# Designing a minibinder for a low molecular weight protein-tyrosine-phosphatase

The target is a low molecular weight protein-tyrosine-phosphatase from Bacillota.

Target sequence: MNVLFVCTGNTCRSPMAQYFFNKIVEEKGLPHEALSVGLFAFDGDPASENAVIAMQEEGIDLSPHKATRIFAEITQQADLILTMGKGHKEALLQLYPELENKVYTLKEYVGEEGDVADPFGGDIEVYRQTAQELKELIQKLIARLEKEGAENGEDSHRG

Starting binder sequence: MRKLTLKEKIKFIKIIAEIFGDHFGKLMENEEFRKAFLEMMEEVMKADTSEDLKKIMEKYRDVFARIYREIYRR

The two are predicted to dock like this:
């Protein structure tokens, strides 16, 4: 399954989600991969310094990340599109209304309410809290994908 | 071809603001961001069709992204 995470700038929330997801699915040997984009991204921008620091504390090197602005082909390749907030979801559907059946907020997809808050303007502690929240949400996401694979008779849990 | 209603134009403006979430109020305190957002609102009010709204979103995407990036760098 190809998963696409979406936020505003693709320099914090969505790359954190991508890197948590890809690390866990690789460790578990699951047949999934994530990419991330931003609605208002500049191609090639690095992840924010505080995001890199917070993720390094989680054992993940975010420094190779380069921001990508959303484009039509990447949305078509995605099997599931998960936005950080309701505003991102609504804007995406304004641009690409045909995506209605595969776009959710991350929180609603895992059965929670609200948005993943933007750490913008915050200090390193705000970024650490965002990283921790995303780690927990991604664990729930992967648990859901494992359950759906088991119900379909897929044997994808081996590393 | 159908003309946009006032309600549809207001909804579009709200969608753009919601991309920034809880930070929108603080961003509007920034003079450059406020000016760009108000200019976008004026263009939306003059728009005739949903295709015009899509063009306005594309036009202002780079402006908002640049200002957001500059503020975010802190």
């Amino acid at each position: 399954m190809n998963v696409l995470f979406v936020c505003t700038g693709n320099t914090c929330r969505s790359p954190m989600a991508q890197y948590f997801f890809n690390k866990i699915v690789e460790e578990k040997g699951l047949p999934h991969e994530a990419l991330s984009v931003g609605l208002f991204a500049f191609d090639g921008d690095p992840a924010s310094e505080n995001a890199v620091i917070a993720m390094q504390e989680e054992g993940i090197d975010l420094s190779p990340h380069k921001a990508t602005r959303i484009f039509a082909e990447i949305t078509q390749q995605a099997d599931l599109i998960l936005t950080m907030g309701k505003g991102h979801k609504e804007a995406l559907l304004q641009l690409y209304p045909e995506l209605e059946n595969k776009v959710y907020t991350l929180k609603e997809y895992v059965g929670e309410e609200g948005d993943v808050a933007d750490p913008f303007g915050g200090d390193i502690e705000v970024y650490r809290q965002t990283a921790q929240e995303l780690k927990e949400l991604i664990q729930k996401l992967i648990a859901r994908l494992e359950k759906e694979g088991a119900e379909n008779g897929e044997d994808s849990h081996r590393g | 071809m159908r003309k946009l209603t006032l309600k549809e134009k207001i909804k579009f403006i709200k969608i753009i603001a919601e991309i920034f979430g809880d930070h929108f109020g603080k961003l509007m305190e920034n003079e450059e961001f406020r000016k760009a957002f108000l200019e976008m609102m004026e263009e939306v009010m003059k728009a005739d069709t949903s295709e015009d709204l899509k063009k306005i979103m594309e036009k202002y995407r780079d402006v908002f992204a640049r200002i957001y990036r500059e503020i975010y760098r802190r």

All structures and binding effects here are computed, not measured.

## Helix 4 and the target's F40 loop

Problem. Binder R61, in helix 4, packs against target F40 and R69. Is R61H predicted to favour binding or disfavour it?

Solution. It favours it strongly in the prediction, and the mutant becomes the running best. H61 keeps both contacts and hydrogen-bonds to target R69 and the A41 backbone. A mostly neutral ring probably helps by preserving the packing while removing the repulsion between two arginines.

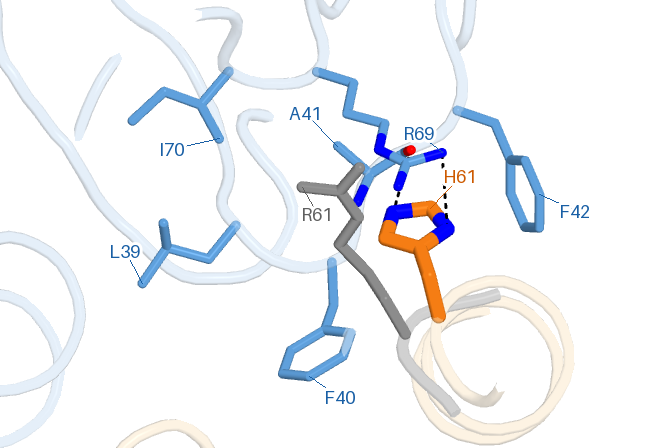
Binder mutation R61H beside target F40, A41 and R69, with the old side chain gray, the new one orange and target residues blue. Dashes in these pictures mark polar contacts in a single prediction; the discussion ignores those that don't recur across predictions.

Problem. Binder A65 rests on target F40 and F42. Binder Y68 touches target T8 and hydrogen-bonds to D118, while binder Y72 contacts target T11 and F120. Would you expect A65R, Y68F and Y72I together to destabilise the complex?

Solution. Yes, it is likely destabilised severely. No reliable bound structure emerges. Arginine may crowd the two target rings, and F68 lacks a hydroxyl for D118, but the three effects cannot be separated.

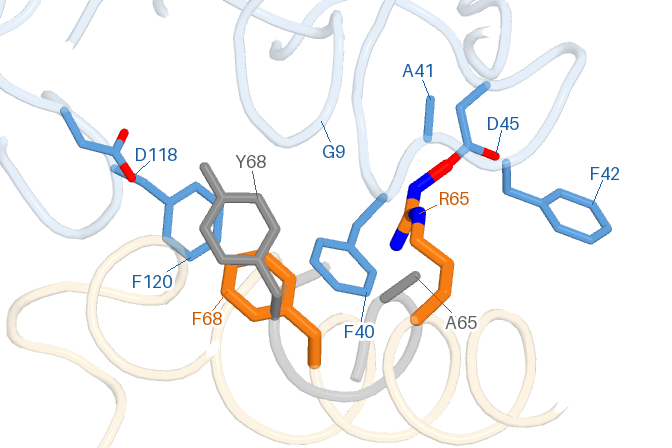
Binder mutations Y68F and A65R near target F40, F42, D118 and F120.

Problem. Binder F12, in helix 1, touches target Q94, while binder H61 and A65 both lie against target F40. What's the predicted binding verdict on F12I, H61I and A65V?

Solution. Unfavourable: much weaker predicted binding, with no dependable placement on the target. All three new residues are β-branched, which helices tolerate less well, and two rings are lost. Either could contribute.

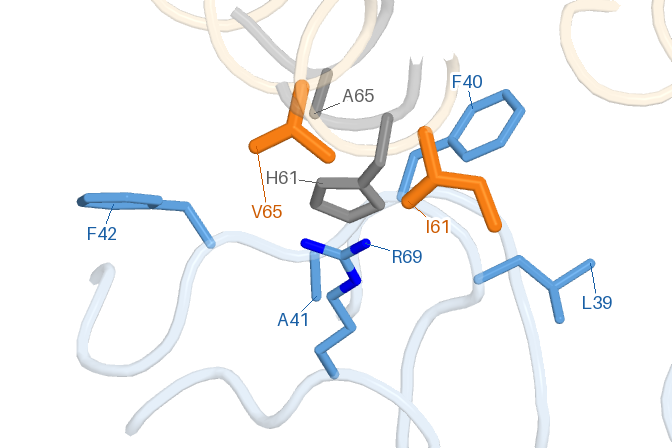
Binder mutations H61I and A65V beside target F40, A41, F42 and R69.

## The flanks near target Q94 and F120

Problem. Binder F12 leans on target Q94. Binder Y72, in the loop after helix 4, hydrogen-bonds to target T11 and packs against T11 and F120. How do F12H and Y72R affect the computed favourability of binding?

Solution. It goes down. H12 adds a hydrogen bond to Q94, and R72 keeps the bond to T11 and the F120 contact but loses the T11 packing. These polar groups may repay too little for the hydrophobic surface given up.

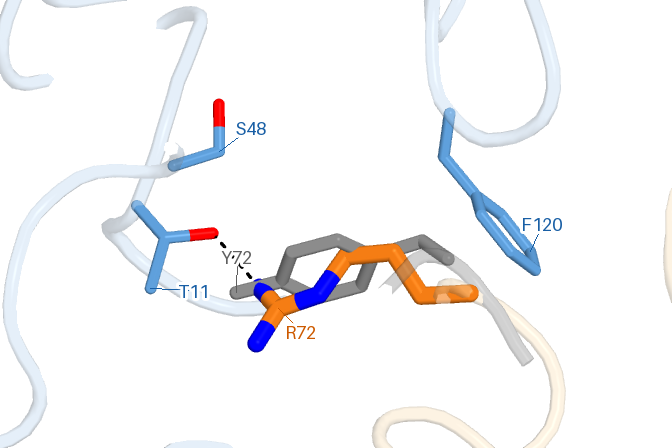
Binder mutation Y72R near target T11, S48 and F120.

Problem. Binder I15, in helix 1, touches target E90 and A91, and binder A65 touches target F40 and F42. What do I15L and A65H do to predicted affinity?

Solution. They reduce it sharply, leaving no trustworthy model of the complex. This is another mutant that enlarges A65, which suggests little room there, although I15L may share the blame.

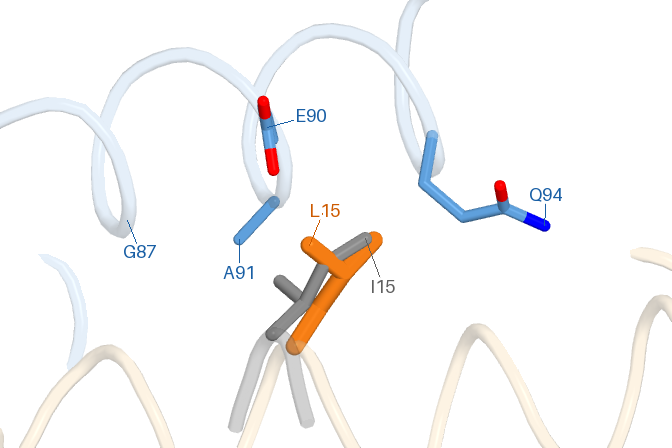
Binder mutation I15L facing target G87, E90, A91 and Q94.

Problem. Binder Y72 spans target T11 and F120, hydrogen-bonding to T11. Is Y72F predicted to be a gain-of-affinity mutation?

Solution. Yes, predicted affinity improves, and Y72F joins the running best. F72 leaves T11 and packs against target F120 and G121. Without its hydroxyl, the ring may settle better on this nonpolar patch. The T11 bond appears dispensable.

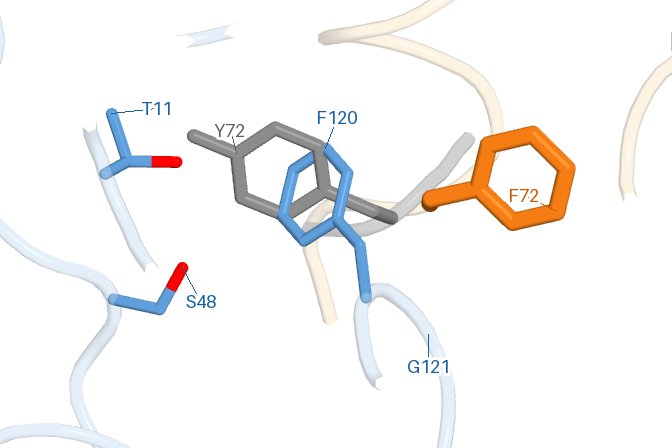
Binder mutation Y72F among target T11, F120 and G121.

## Contacts along helices 1 and 4

Problem. Binder E58, in helix 4, only grazes target R69. Does E58D favour or disfavour modelled binding?

Solution. Neither, it seems, so the running best keeps E58. D58 does form a salt bridge with target R69, but such pairs often gain little because both charges must shed water.

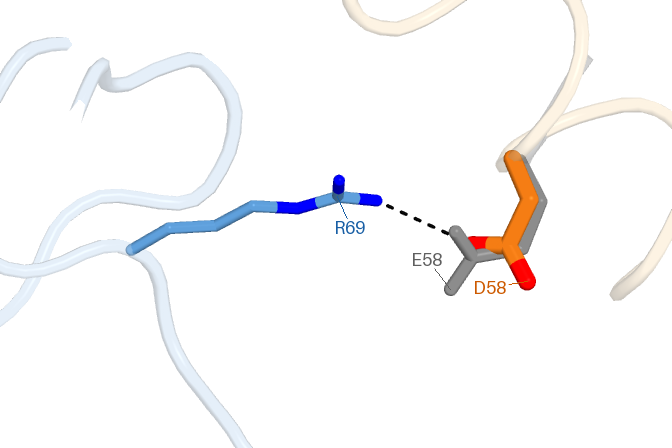
Binder mutation E58D beside target R69.

Problem. Binder I19, in helix 1, packs against target T8, L39, F40 and A91, and has a backbone hydrogen bond to T8. Binder R73, in the terminal loop, brushes target F120. Would you expect I19T and R73L to destabilise the complex?

Solution. Yes, it is likely destabilised greatly. T19 adds a backbone hydrogen bond to target H88 but packs only against F40, while L73 stays marginal. A polar side chain in this largely hydrophobic pocket is the likelier cause, though it is not tested alone.

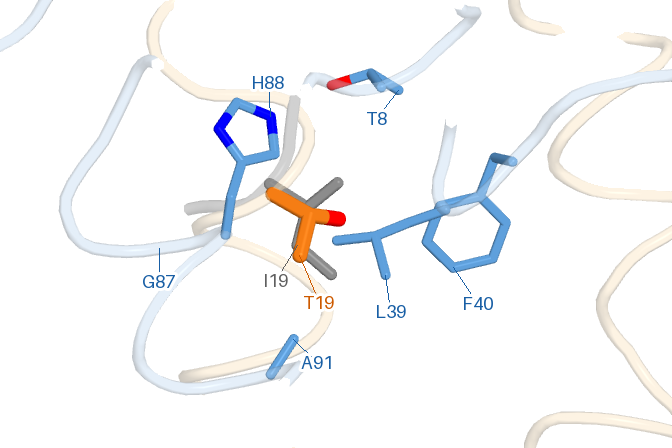
Binder mutation I19T among target T8, L39, F40, H88 and A91.

Problem. Binder I15 lies against E90 and A91 on a target helix. What's the predicted verdict on I15L alone?

Solution. Unfavourable: weaker predicted binding. L15 keeps both partners, and binder E8 and F12 even gain contacts with target Q94 and L95, respectively, so the contacts do not explain the loss. The drop is milder than with A65H included, which casts further suspicion on enlarging A65.

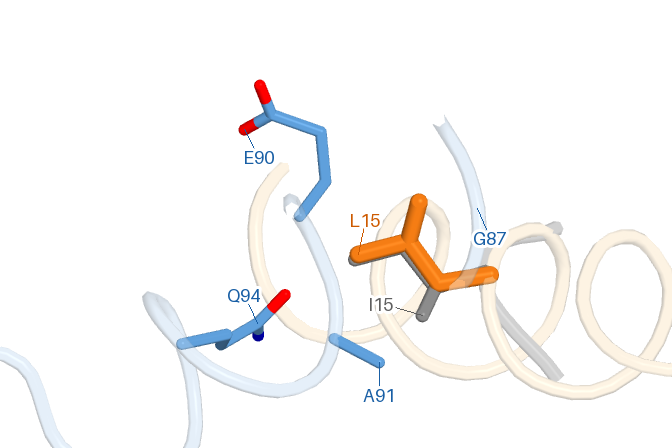
Binder mutation I15L against target E90 and A91.

Problem. In helix 4, binder K54 touches target L95 and binder E58 skims target R69. Binder Y68 packs against target T8 and F120 and hydrogen-bonds to D118. How do K54R, E58T and Y68R affect the computed favourability of binding?

Solution. It goes down. R54 bonds to the target's L95 backbone and reaches Y96, T58 remains peripheral, and R68 forms a salt bridge with D118. Helix 1 contacts also shift, with binder F20 losing target T8. Arginine may fill the tyrosine's space poorly, but no single mutation is isolated.

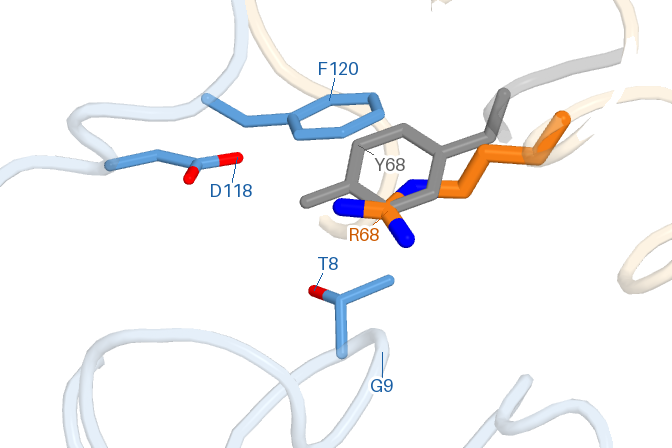
Binder mutation Y68R near target T8, D118 and F120.

Problem. Binder Y68 hydrogen-bonds to target D118, while binder R69 packs against target F42 and forms a salt bridge with D45. What do Y68R and R69K do to predicted affinity?

Solution. They reduce it. K69 preserves both interactions. R68 pairs with D118 but comes close to the positive target R13, and binder F72 loses target G121. Both Y68R mutants fare worse, suggesting that a neutral ring suits this mixed-charge site better.

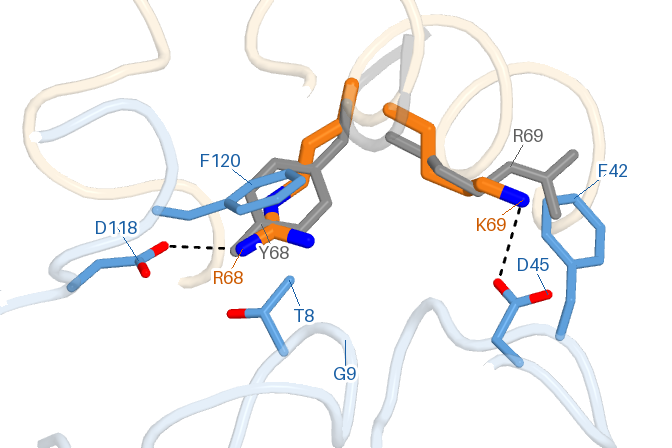
Binder mutations Y68R and R69K near target F42, D45, D118 and F120.

Problem. Binder I15 touches target E90 and A91, and binder I19 nestles among target T8, L39, F40 and A91. Is I15G with I19V predicted to gain affinity?

Solution. Yes, predicted affinity improves, and both mutations enter the running best. G15 makes little contact, while V19 keeps T8 and F40 and meets target G87 and H88. Binder E8, K11 and F12 gain packing on target Q94, E90 and A91, respectively. Smaller residues may let helix 1 sit closer, with valine keeping the nonpolar character that threonine lacks. The credit belongs to the pair.

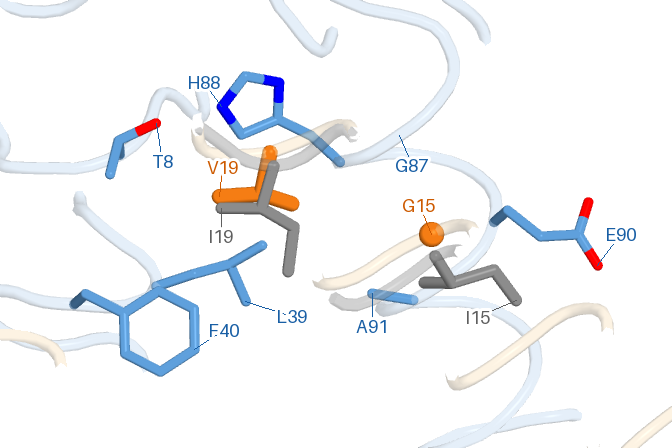
Binder mutations I19V and I15G near target T8, F40, G87, H88 and E90.

## Around target R69 and the interface rim

Problem. Binder E8 touches target Q94, binder K54 packs against target L95 and Y96, and binder E58 now forms a salt bridge with target R69. Do E8D, K54R and E58D favour or disfavour modelled binding?

Solution. They favour it, and all three pass into the running best. R54 adds a hydrogen bond to the L95 backbone, D58 keeps the bridge, and D8 largely withdraws. Binder H61 loses its hydrogen bond to target R69. The new R54 bond may help, but it also appears in the poorer mutant containing Y68R, so it guarantees nothing.

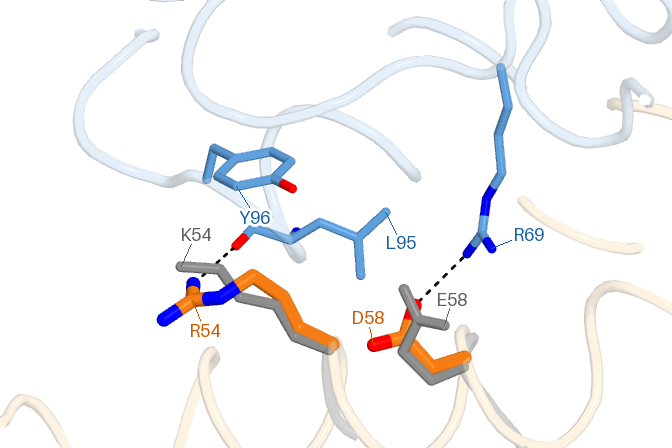
Binder mutations K54R and E58D beside target R69, L95 and Y96.

Problem. Binder F20 packs against target T8 and F40. Binder H61 contacts target F40, A41, F42 and R69, and binder R69 contacts target F42 and D45. Would you expect F20M, H61D and R69N to destabilise the complex?

Solution. Yes, it is likely destabilised badly. M20 keeps only F40, and D61 only target R69. N69 trades its packing and salt bridge for a hydrogen bond to the F40 backbone. Binder D62 and R66 also lose F42. Uncovering the target's two phenylalanines probably matters, though the blame cannot be divided.

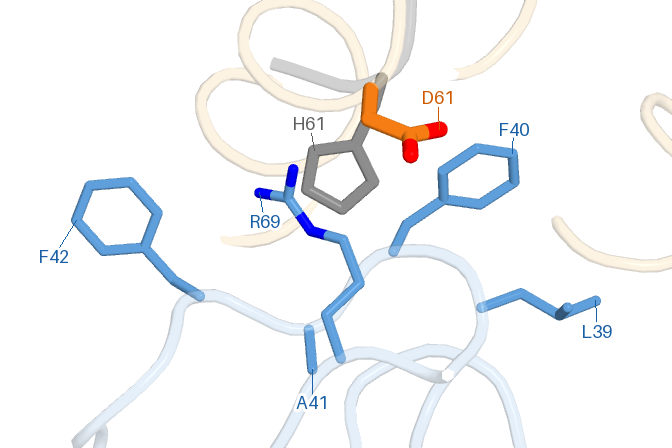
Binder mutation H61D near target F40, A41, F42 and R69.

Problem. Binder R2, in the N-terminal loop, has no persistent target contact. What's the predicted verdict on R2K?

Solution. Indifferent: no real change in predicted binding, and R2 stays. K2 carries the same charge and likewise finds no lasting partner.

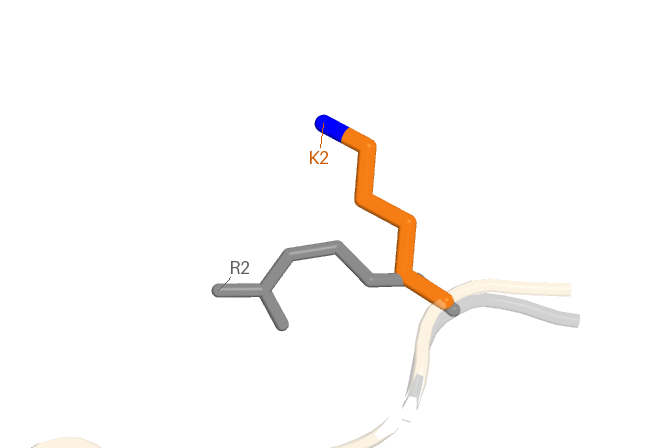
Binder mutation R2K, with no target residue near enough to draw.

Problem. Binder R69 lies on target F42 and pairs with D45. How does R69K alone affect the computed favourability of binding?

Solution. It is essentially unaffected, and the arginine stays. Lysine also offers a hydrocarbon stem to F42 and a positive tip to D45. This points to Y68R as the liability in their earlier pairing, although the background has since changed.

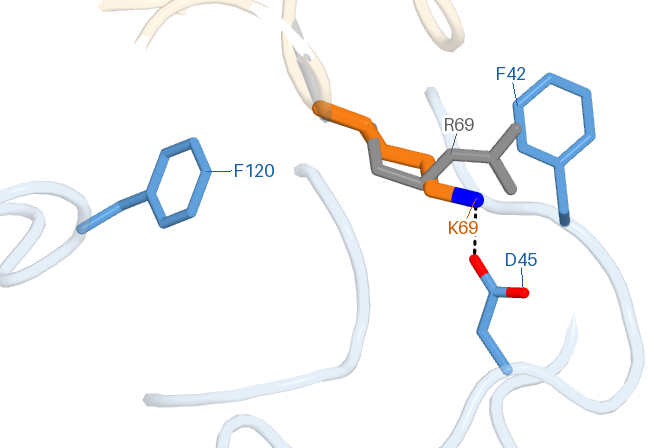
Binder mutation R69K near target F42 and D45.

Problem. Binder E43, in helix 3, makes no regular target contact. Binder H61 packs against target F40, F42 and R69 and bonds to the A41 backbone. What do E43D and H61F do to predicted affinity?

Solution. They leave it about the same, and neither is kept. D43 remains off the interface. F61 loses the hydrogen bond but packs against all four target residues. An uncharged ring therefore seems to matter more here than that bond.

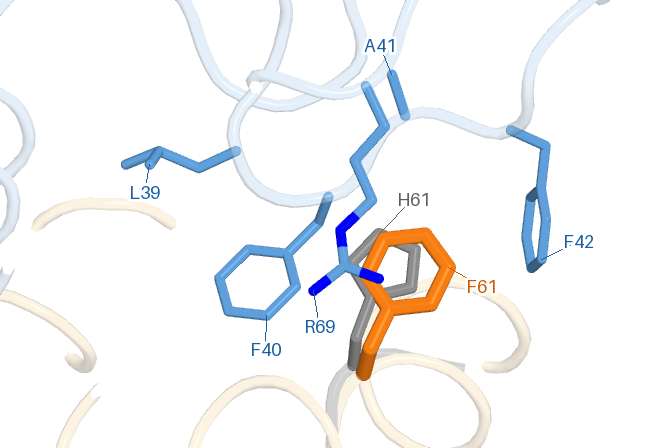
Binder mutation H61F against target F40, A41, F42 and R69.

Problem. Binder K11, in helix 1, packs against target E90. Is K11R predicted to be a gain-of-affinity mutation?

Solution. No, predicted affinity is about unchanged, and K11 stays. R11 makes the same contact, so either long, positive side chain seems adequate.

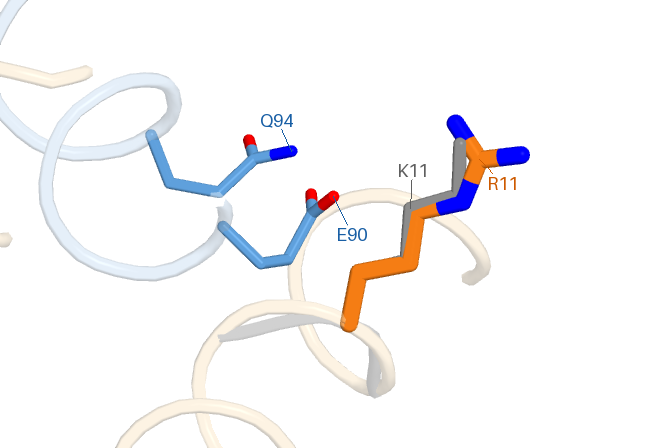
Binder mutation K11R beside target E90 and Q94.

## The binder and its site

The best design carries E8D, I15G, I19V, K54R, E58D, R61H and Y72F. It is predicted to bind far better than the starting binder, with a confidently modelled interface.

Final binder sequence: MRKLTLKDKIKFIKGIAEVFGDHFGKLMENEEFRKAFLEMMEEVMKADTSEDLRKIMDKYHDVFARIYREIFRR

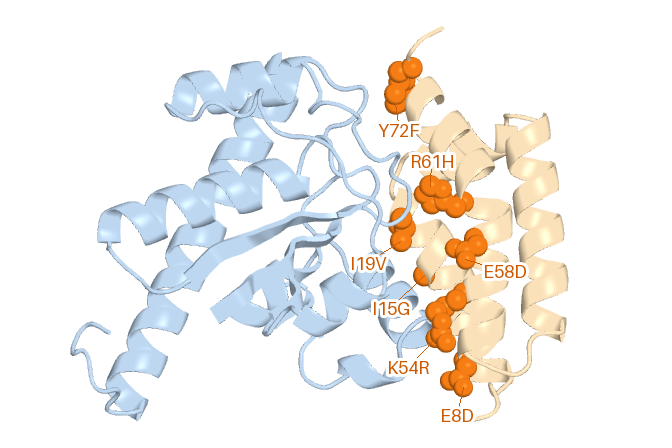
The whole final complex, with the target pale blue, the binder pale orange and side chains that differ from the start as orange spheres.

The predictions favour close, mostly nonpolar packing around target F40 and F42, supplied by binder V19, F20, M57, H61, F64 and A65. Binder position 61 suits a neutral ring, histidine or phenylalanine, over a positive charge beside target R69. Position 65 appears to need a small residue, although every enlargement comes with other mutations.

Around target F120, the predictions favour binder Y68, which also bonds to target D118, and phenylalanine at binder position 72. Along the target helix from G87 to L95, they favour G15 paired with V19 in the binder, with F12 alongside. At the rim, binder position 69 takes arginine or lysine for target F42 and D45. Binder R54 and D58, favoured together with D8, meet the target's L95 backbone and R69, respectively.

The predictions argue against leucine at binder position 15 and, less directly, against threonine at 19, bulk at 65 and arginine at 68. On this target, a new hydrogen bond or salt bridge is not by itself a sign of stronger predicted binding, especially when packing is lost with it.